Designing a minibinder against a response regulator receiver protein

The target was a response regulator receiver protein from Cyanophyceae.

Target sequence: MSLTLVGTVLIVEDSPSELELMSHYLKESGYNVIKTSGAKEALEQAILQNPDAIVTDVVMPGMSGFELCRSLKKNPATQKLPIVICSSKNLEIDRLWAMKQGADVYITKPYTREQLLRAIKSVVI

Starting binder sequence: SILAYLARLSRRQFRRLARVLVRTGEIEDAEPVEREGRRLIRRVRRRHLGGRPPDPADAAALDALVDYVMERYQAALQEAAQ

The predicted pose of the binder on its target:
């Protein structure tokens, strides 16, 4: 490949198989990927690594993806970090709620490679 | 935008959420939430279909009602995930 890495994406997913699938899609497209399995690890890595975007599931043991969104938006170090929510909930009220928590983009499961990449490209310059 | 999402809310799904909150114990009675939700969604949607923005007071009230319902709904989902 002659392409340089196009950006760094932090992904947050407690399902190992879903984490690997999302990582695979993003790496194939030239992104550097930071994998995390929970929201607390993701908060730490967002500060340490300064990624270009974060993709998070919502319902996870411990801290939810929405709690993660609120925490990122409250911290000046990460408040500009674009947030993509990836959720099995697909209703307009679910999308509205995600936006109110600070998410920039919402994609539903199951998602295609193209849907994921479109979401990331919309927030990574 | 928030206003665009408010205009697309479904009365049926909102009613379903209110009843879930009763079943999970987050609220005691779904009827007042259902009644207010139905009223506000209808008013906001009517203006939207007529090509007009919603009345600001209606939009604010619906927005607050969404917060009330969704905060409790998400708490119930998270509890079940623990």
């Amino acid at each position: 490949m002659s392409l340089t890495l196009v950006g760094t994406v932090l992904i947050v997913e407690d399902s190992p198989s879903e984490l690997e699938l999302m990582s695979h899609y993003l790496k194939e497209s030239g992104y550097n990927v930071i994998k995390t399995s929970g929201a607390k690890e993701a908060l730490e890595q967002a500060i340490l690594q300064n990624p270009d975007a974060i993709v998070t599931d919502v319902v996870m043991p411990g801290m939810s993806g929405f709690e993660l969104c609120r925490s990122l938006k409250k911290n000046p170090a990460t408040q500009k970090l674009p947030i993509v929510i990836c959720s099995s909930k697909n209703l307009e009220i679910d999308r509205l709620w995600a936006m109110k928590q600070g998410a920039d983009v919402y994609i539903t499961k199951p998602y295609t490679r193209e849907q994921l990449l479109r979401a990331i490209k919309s927030v990574v310059i | 935008s928030i206003l665009a999402y408010l205009a697309r809310l479904s009365r049926r799904q909102f009613r379903r959420l209110a009843r879930v909150l009763v079943r999970t114990g987050e609220i005691e009675d779904a009827e007042p939430v259902e009644r207010e939700g139905r009223r506000l969604i209808r008013r906001v949607r009517r203006r939207h279909l007529g090509g007009r923005p919603p009345d600001p007071a209606d939009a604010a009230a619906l927005d607050a009602l969404v917060d009330y319902v969704m905060e409790r709904y998400q708490a119930a989902l998270q509890e079940a995930a623990q």

All structures and outcomes below were computed, and none was measured in an experiment.

The first mutant was Asp67Ser, in binder helix 4, where the aspartate lay against target Trp97 and formed a salt bridge with target Lys100. Relative to the starting design, the mutation sharply lowered predicted affinity. No reliable binding arrangement emerged, perhaps because serine, short and uncharged, could not replace the salt bridge. The starting sequence remained the working design.

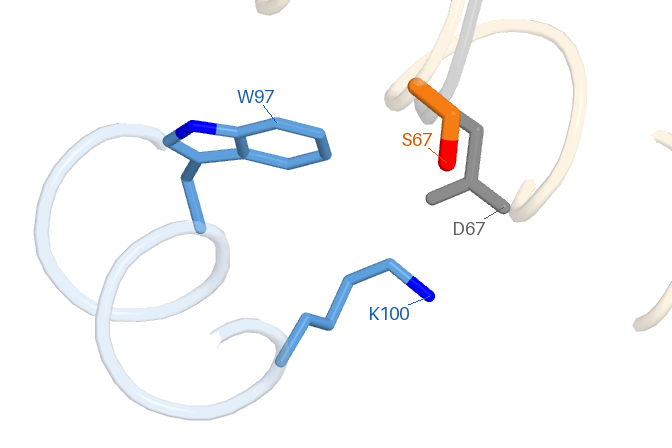
Asp67Ser near target Trp97 and Lys100, with the old side chain gray, the new one orange and target residues blue. Here and below, any dashes link polar atoms that lie close in one sampled model; the text goes by what most predictions agree on, which may be fewer bonds.

Tyr5His changed a helix 1 residue that touched target Arg95, Leu96 and Met99. Afterward, the binder was predicted to hold on more tightly, and this mutant became the working design. Histidine kept the Leu96 and Met99 contacts and exchanged Arg95 for target Glu92, with which it formed a hydrogen bond. A smaller ring able to donate that bond probably suited this partly polar patch.

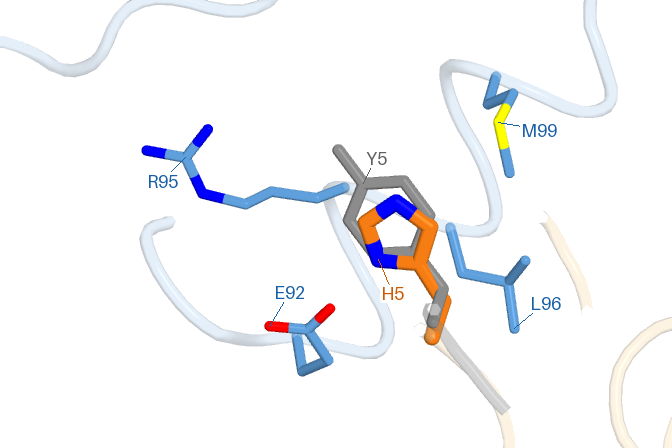
Tyr5His beside target Glu92, Arg95, Leu96 and Met99.

His5Phe replaced that histidine, the partner of target Glu92. Against the working design, it was predicted to make a poorer binder. Phenylalanine touched the same target residues as the original tyrosine, while binder Ile2 and Leu9 lost some packing. Its ring has no hydrogen bond donor, suggesting that histidine's polarity mattered here.

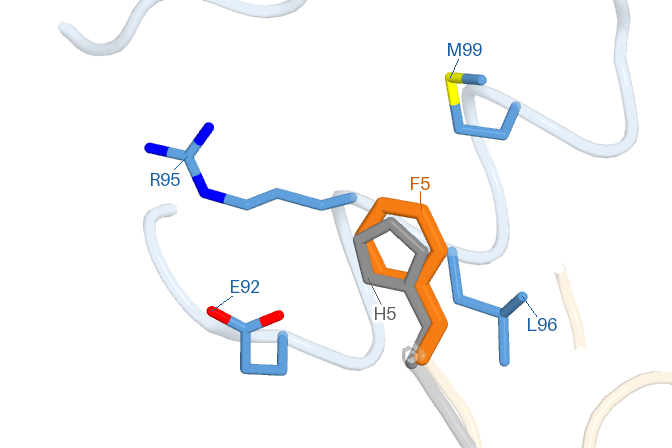
His5Phe beside target Glu92, Arg95, Leu96 and Met99.

Asp67Ser+Gln78Asn altered both the partner of target Lys100 and a helix 4 glutamine that touched target Ser64 and hydrogen bonded to the backbone of target Met60 and Gly62. With the working design as the baseline, the pair greatly reduced computed affinity. The binder could not be placed with confidence, so the contacts could not show how each mutation contributed.

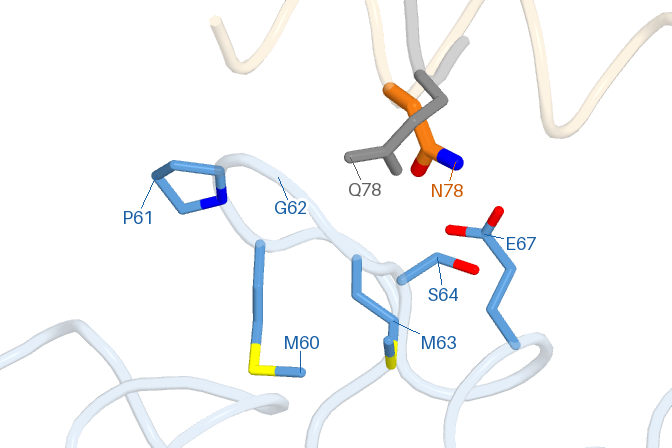
The Gln78Asn mutation near target Met60, Gly62 and Ser64.

Asp67Ser was then made alone in the His5 background, again removing the aspartate beside target Trp97 and Lys100. The modelled grip was looser than that of the working design. Serine still touched Trp97, but the salt bridge was gone, which likely explained the loss. The milder result suggested that Gln78Asn had added to the damage in the preceding pair.

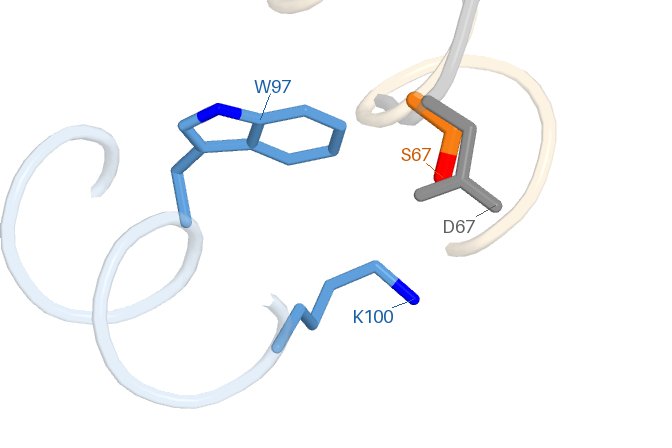
Asp67Ser beside target Trp97 and Lys100.

Gln78Phe put an aromatic ring in place of the amide bonded to the backbone of target Met60 and Gly62. It was predicted to give a much poorer binder than the working design. Phenylalanine touched only target Gly62 and made neither hydrogen bond. A bulky nonpolar group probably fitted badly against the loop's polar backbone.

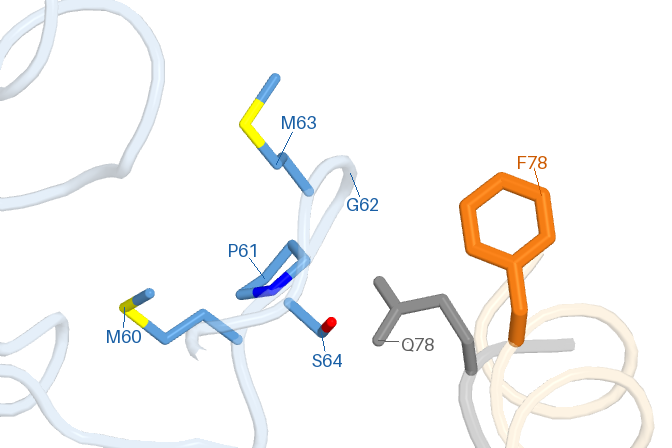
Gln78Phe beside target residues Met60 through Ser64.

Glu71Thr+Gln74Tyr changed two helix 4 residues that rested on target Trp97, with the glutamine also reaching target Phe66. Together they raised predicted affinity far above that of the working design, and both were carried forward. Thr71 stayed on Trp97. Tyr74 kept both aromatic neighbors, reached target Val58 and hydrogen bonded to target Asp94. Binder Met70 and Leu77 also gained contacts with target Asp94 and Val59, respectively. Tyrosine's combination of ring and hydroxyl offered a plausible explanation, although neither mutation was made alone.

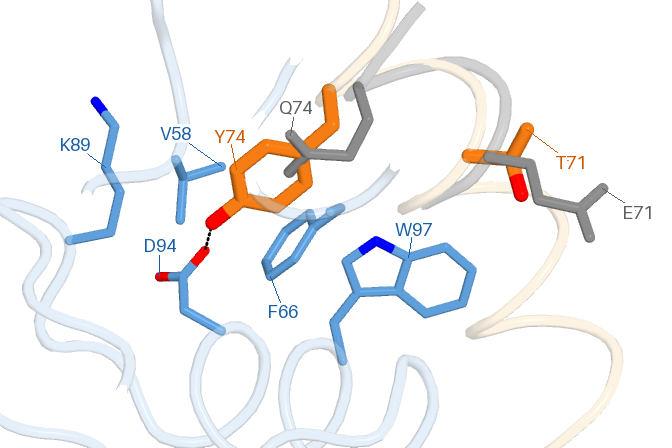
Glu71Thr+Gln74Tyr with target Val58, Phe66, Lys89, Asp94 and Trp97.

Gln78Asn, now by itself, shortened the side chain bonded to target Met60 and Gly62. The mutant was expected to hold on about as tightly as the working design, which kept its glutamine. Asparagine only grazed target Val58, Val59 and Ser64, while binder Gln82 picked up target Pro61. In this background the backbone hydrogen bonds seemed dispensable when the replacement was small and polar.

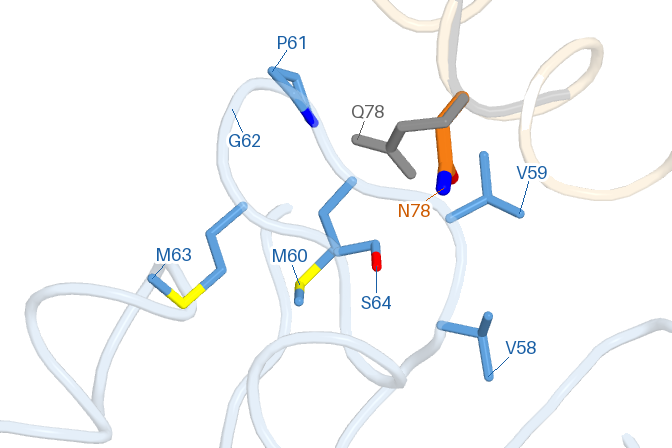
Gln78Asn beside target residues Val58 through Ser64.

Phe14Asp+Asp63Ile replaced a helix 2 ring lying on target Ile93 and a helix 4 aspartate paired with target Lys100. The prediction was a far poorer binder than the working design. Asp14 made no lasting target contact, Ile63 scarcely reached Lys100, and binder His5 lost its hydrogen bond. Lost hydrophobic packing, the lost salt bridge or both could have been responsible.

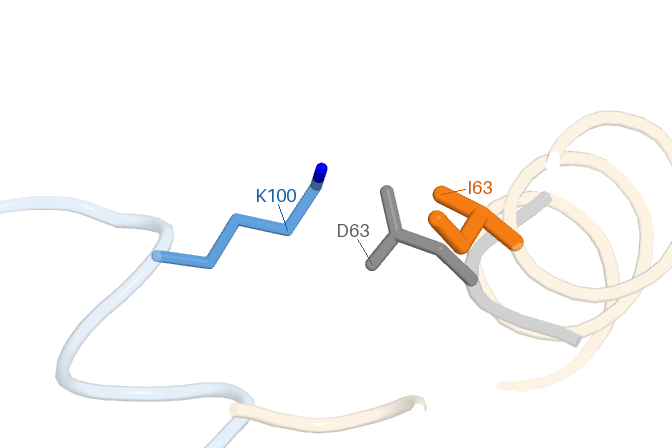
The Asp63Ile mutation beside target Lys100.

Met70Gln changed a helix 4 residue nestled against target Ile93, Asp94 and Trp97. Computed affinity fell far below that of the working design. The complex had no dependable structure from which to read new contacts. Glutamine is close to methionine in length, so its polar amide was the likely problem between two hydrophobic target side chains.

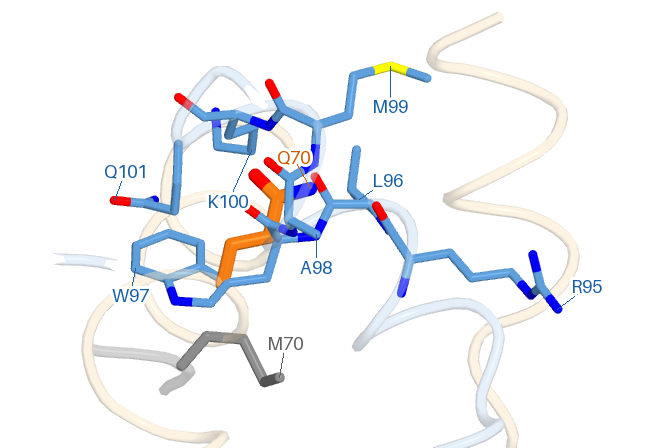
Met70Gln laid onto the working design's pose, near target Leu96, Trp97 and Lys100.

Tyr74Trp enlarged the ring that sat among target Val58, Phe66 and Trp97 and bonded to target Asp94. Afterward, the binder was predicted to hold on much more loosely than the working design. Tryptophan kept that packing and added target Val59 and Lys89, but the hydrogen bond disappeared, as did the contacts recently gained by binder Met70 and Leu77. The extra surface apparently could not make up for a poorer fit.

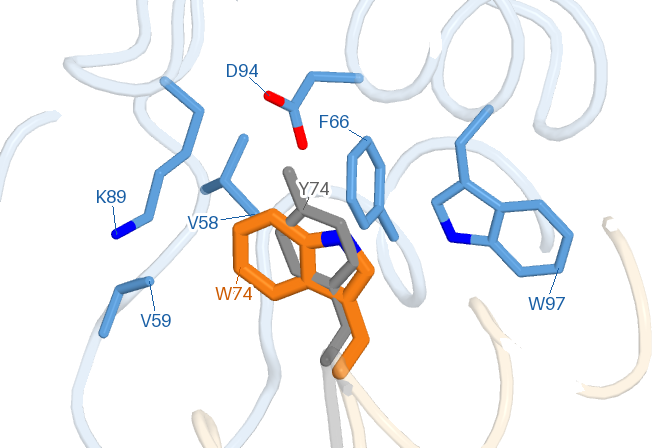
Tyr74Trp among target Val58, Val59, Phe66, Lys89, Asp94 and Trp97.

Leu9Gln altered a binder loop residue that touched target Glu92, Ile93 and Leu96. Against the working design, it was expected to leave a much weaker binder. Glutamine had no stable contact with the target, and binder His5 lost its bond to Glu92. Leucine may have both covered hydrophobic target surface and helped position helix 1.

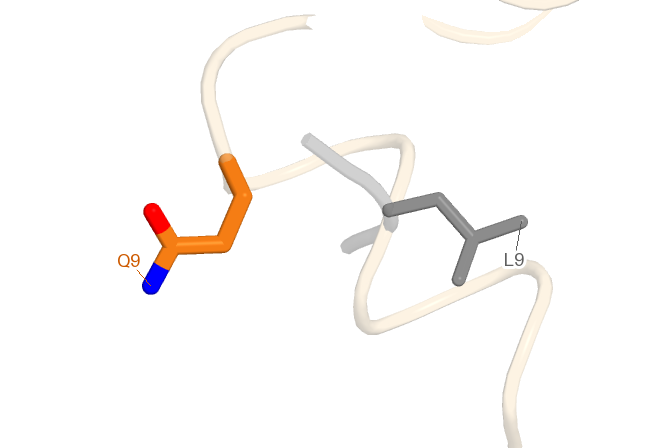
Leu9Gln, with the earlier binder laid onto the new pose and no target residue near enough to draw.

His5Glu+Leu77Asp replaced the histidine bonded to target Glu92 and the helix 4 leucine touching target Val59. The pair steeply lowered predicted affinity from the working design's level. Glu5 still touched target Leu96 and Met99 but no longer Glu92, while Asp77 formed a salt bridge with target Lys89. Repulsion between the glutamates or the loss of leucine packing may have outweighed that new bridge.

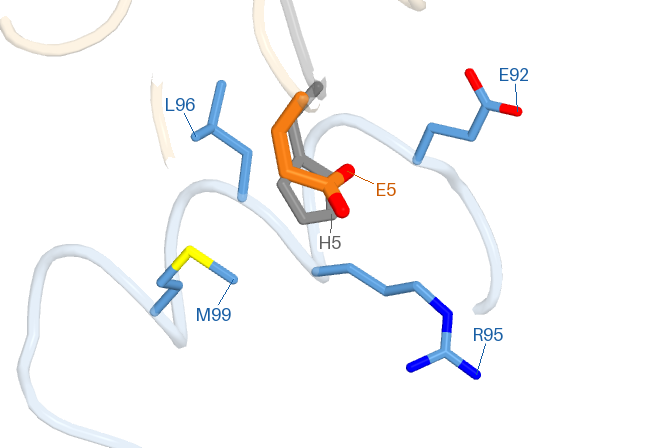
The His5Glu mutation beside target Glu92, Arg95, Leu96 and Met99.

Thr71Gln lengthened a side chain resting on target Trp97. The modelled hold was about as tight as before, and the working design retained threonine. Glutamine touched Trp97 too, as the original glutamate had, suggesting that this position tolerated different polar residues.

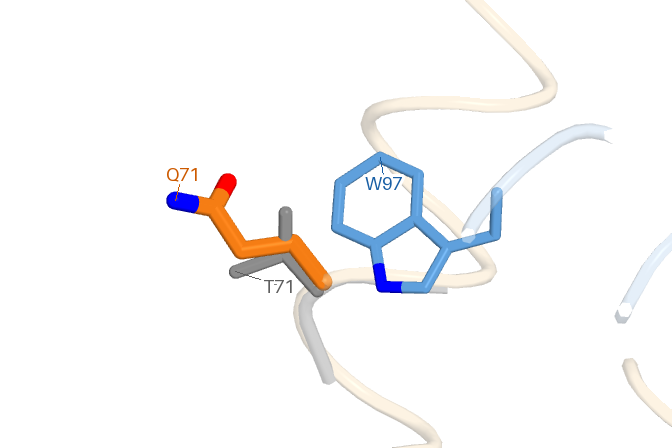
Thr71Gln beside target Trp97.

Tyr74Ala removed the ring and hydroxyl that engaged target Val58, Phe66, Trp97 and Asp94. It was predicted to produce a far poorer binder than the working design. No trustworthy placement on the target was found. A methyl group presumably could neither fill the site nor supply its hydrogen bond.

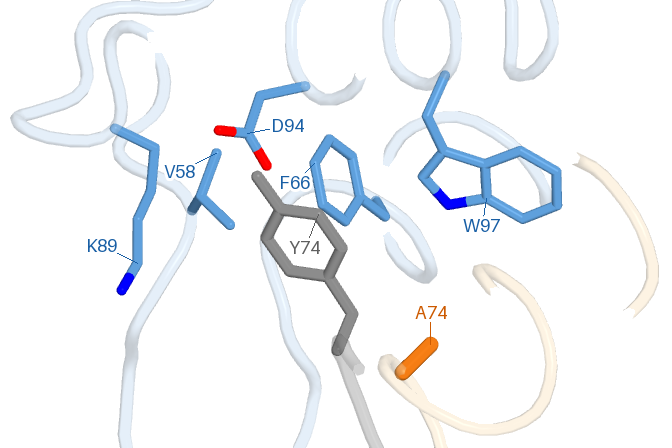
Tyr74Ala with target Val58, Phe66, Lys89, Asp94 and Trp97.

Phe14Val put a smaller hydrophobic residue where the ring met target Ile93. Compared with the working design, it lowered computed affinity. Valine only brushed Ile93, so reach seemed to matter here as well as hydrophobicity.

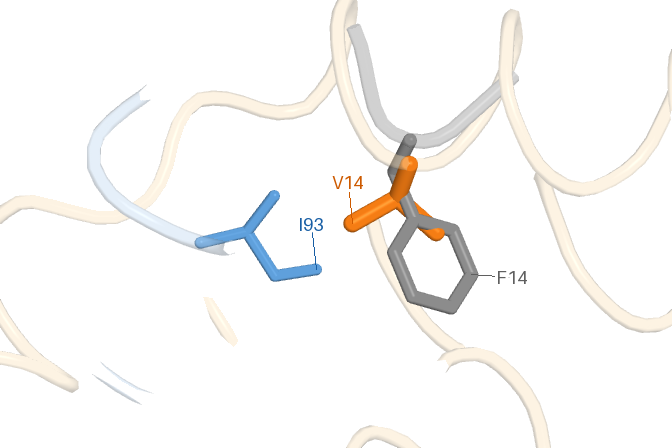
Phe14Val beside target Ile93.

Ala18Phe enlarged a helix 2 residue that had no persistent target contact. The binder was predicted to hold on more tightly than the working design, and the mutation was kept. Phenylalanine made no persistent target contact either. However, binder Ile2 gained target Ile93 and Trp97, and binder His5 gained Ile93 while losing target Met99 and its hydrogen bond to target Glu92. The ring may have shifted the binder's internal packing, but the contacts did not establish a cause.

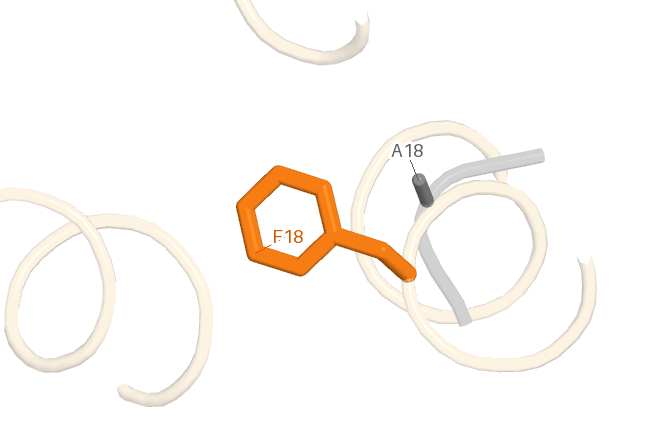
Ala18Phe, with no target residue near enough to draw.

The best design overall carried Tyr5His+Ala18Phe+Glu71Thr+Gln74Tyr. It had a confidently modelled interface and was predicted to bind far better than the starting design.

Final binder sequence: SILAHLARLSRRQFRRLFRVLVRTGEIEDAEPVEREGRRLIRRVRRRHLGGRPPDPADAAALDALVDYVMTRYYAALQEAAQ

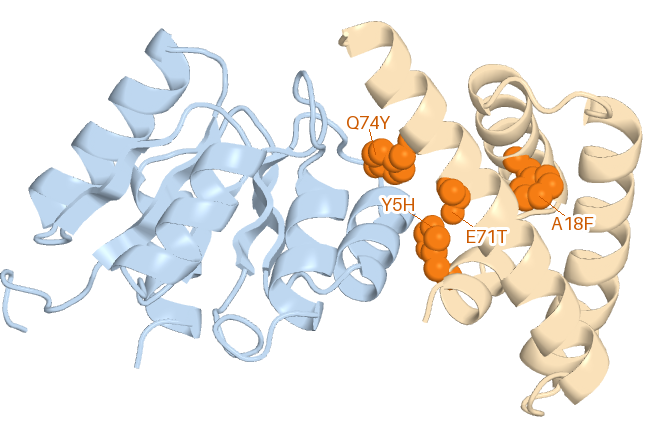
The final complex, with the target pale blue, the binder pale orange and side chains that differ from the start as orange spheres.

Taken together, the predictions favored a binder that covered target Ile93, Leu96 and Trp97 with hydrophobic groups and met the neighboring charges with suitable partners. Binder helix 4 carried much of this interface. Position 67 preferred an acidic side chain facing target Lys100, position 70 a nonpolar methionine, and position 74 a tyrosine that combined packing with a hydrogen bond to target Asp94. Position 71 accepted threonine or glutamine, and position 78 accepted glutamine or, in the improved background, asparagine.

Elsewhere in the binder, the predictions favored leucine at position 9 and a large hydrophobic residue at 14, although neither was among the final design's main contacts. Histidine did best at position 5, even though its hydrogen bond did not persist to the end, and phenylalanine at 18 helped without steadily touching the target. The predictions argued against making the hydrophobic positions polar, removing the charge of Asp67, shrinking or enlarging Tyr74, or placing a bulky ring at position 78.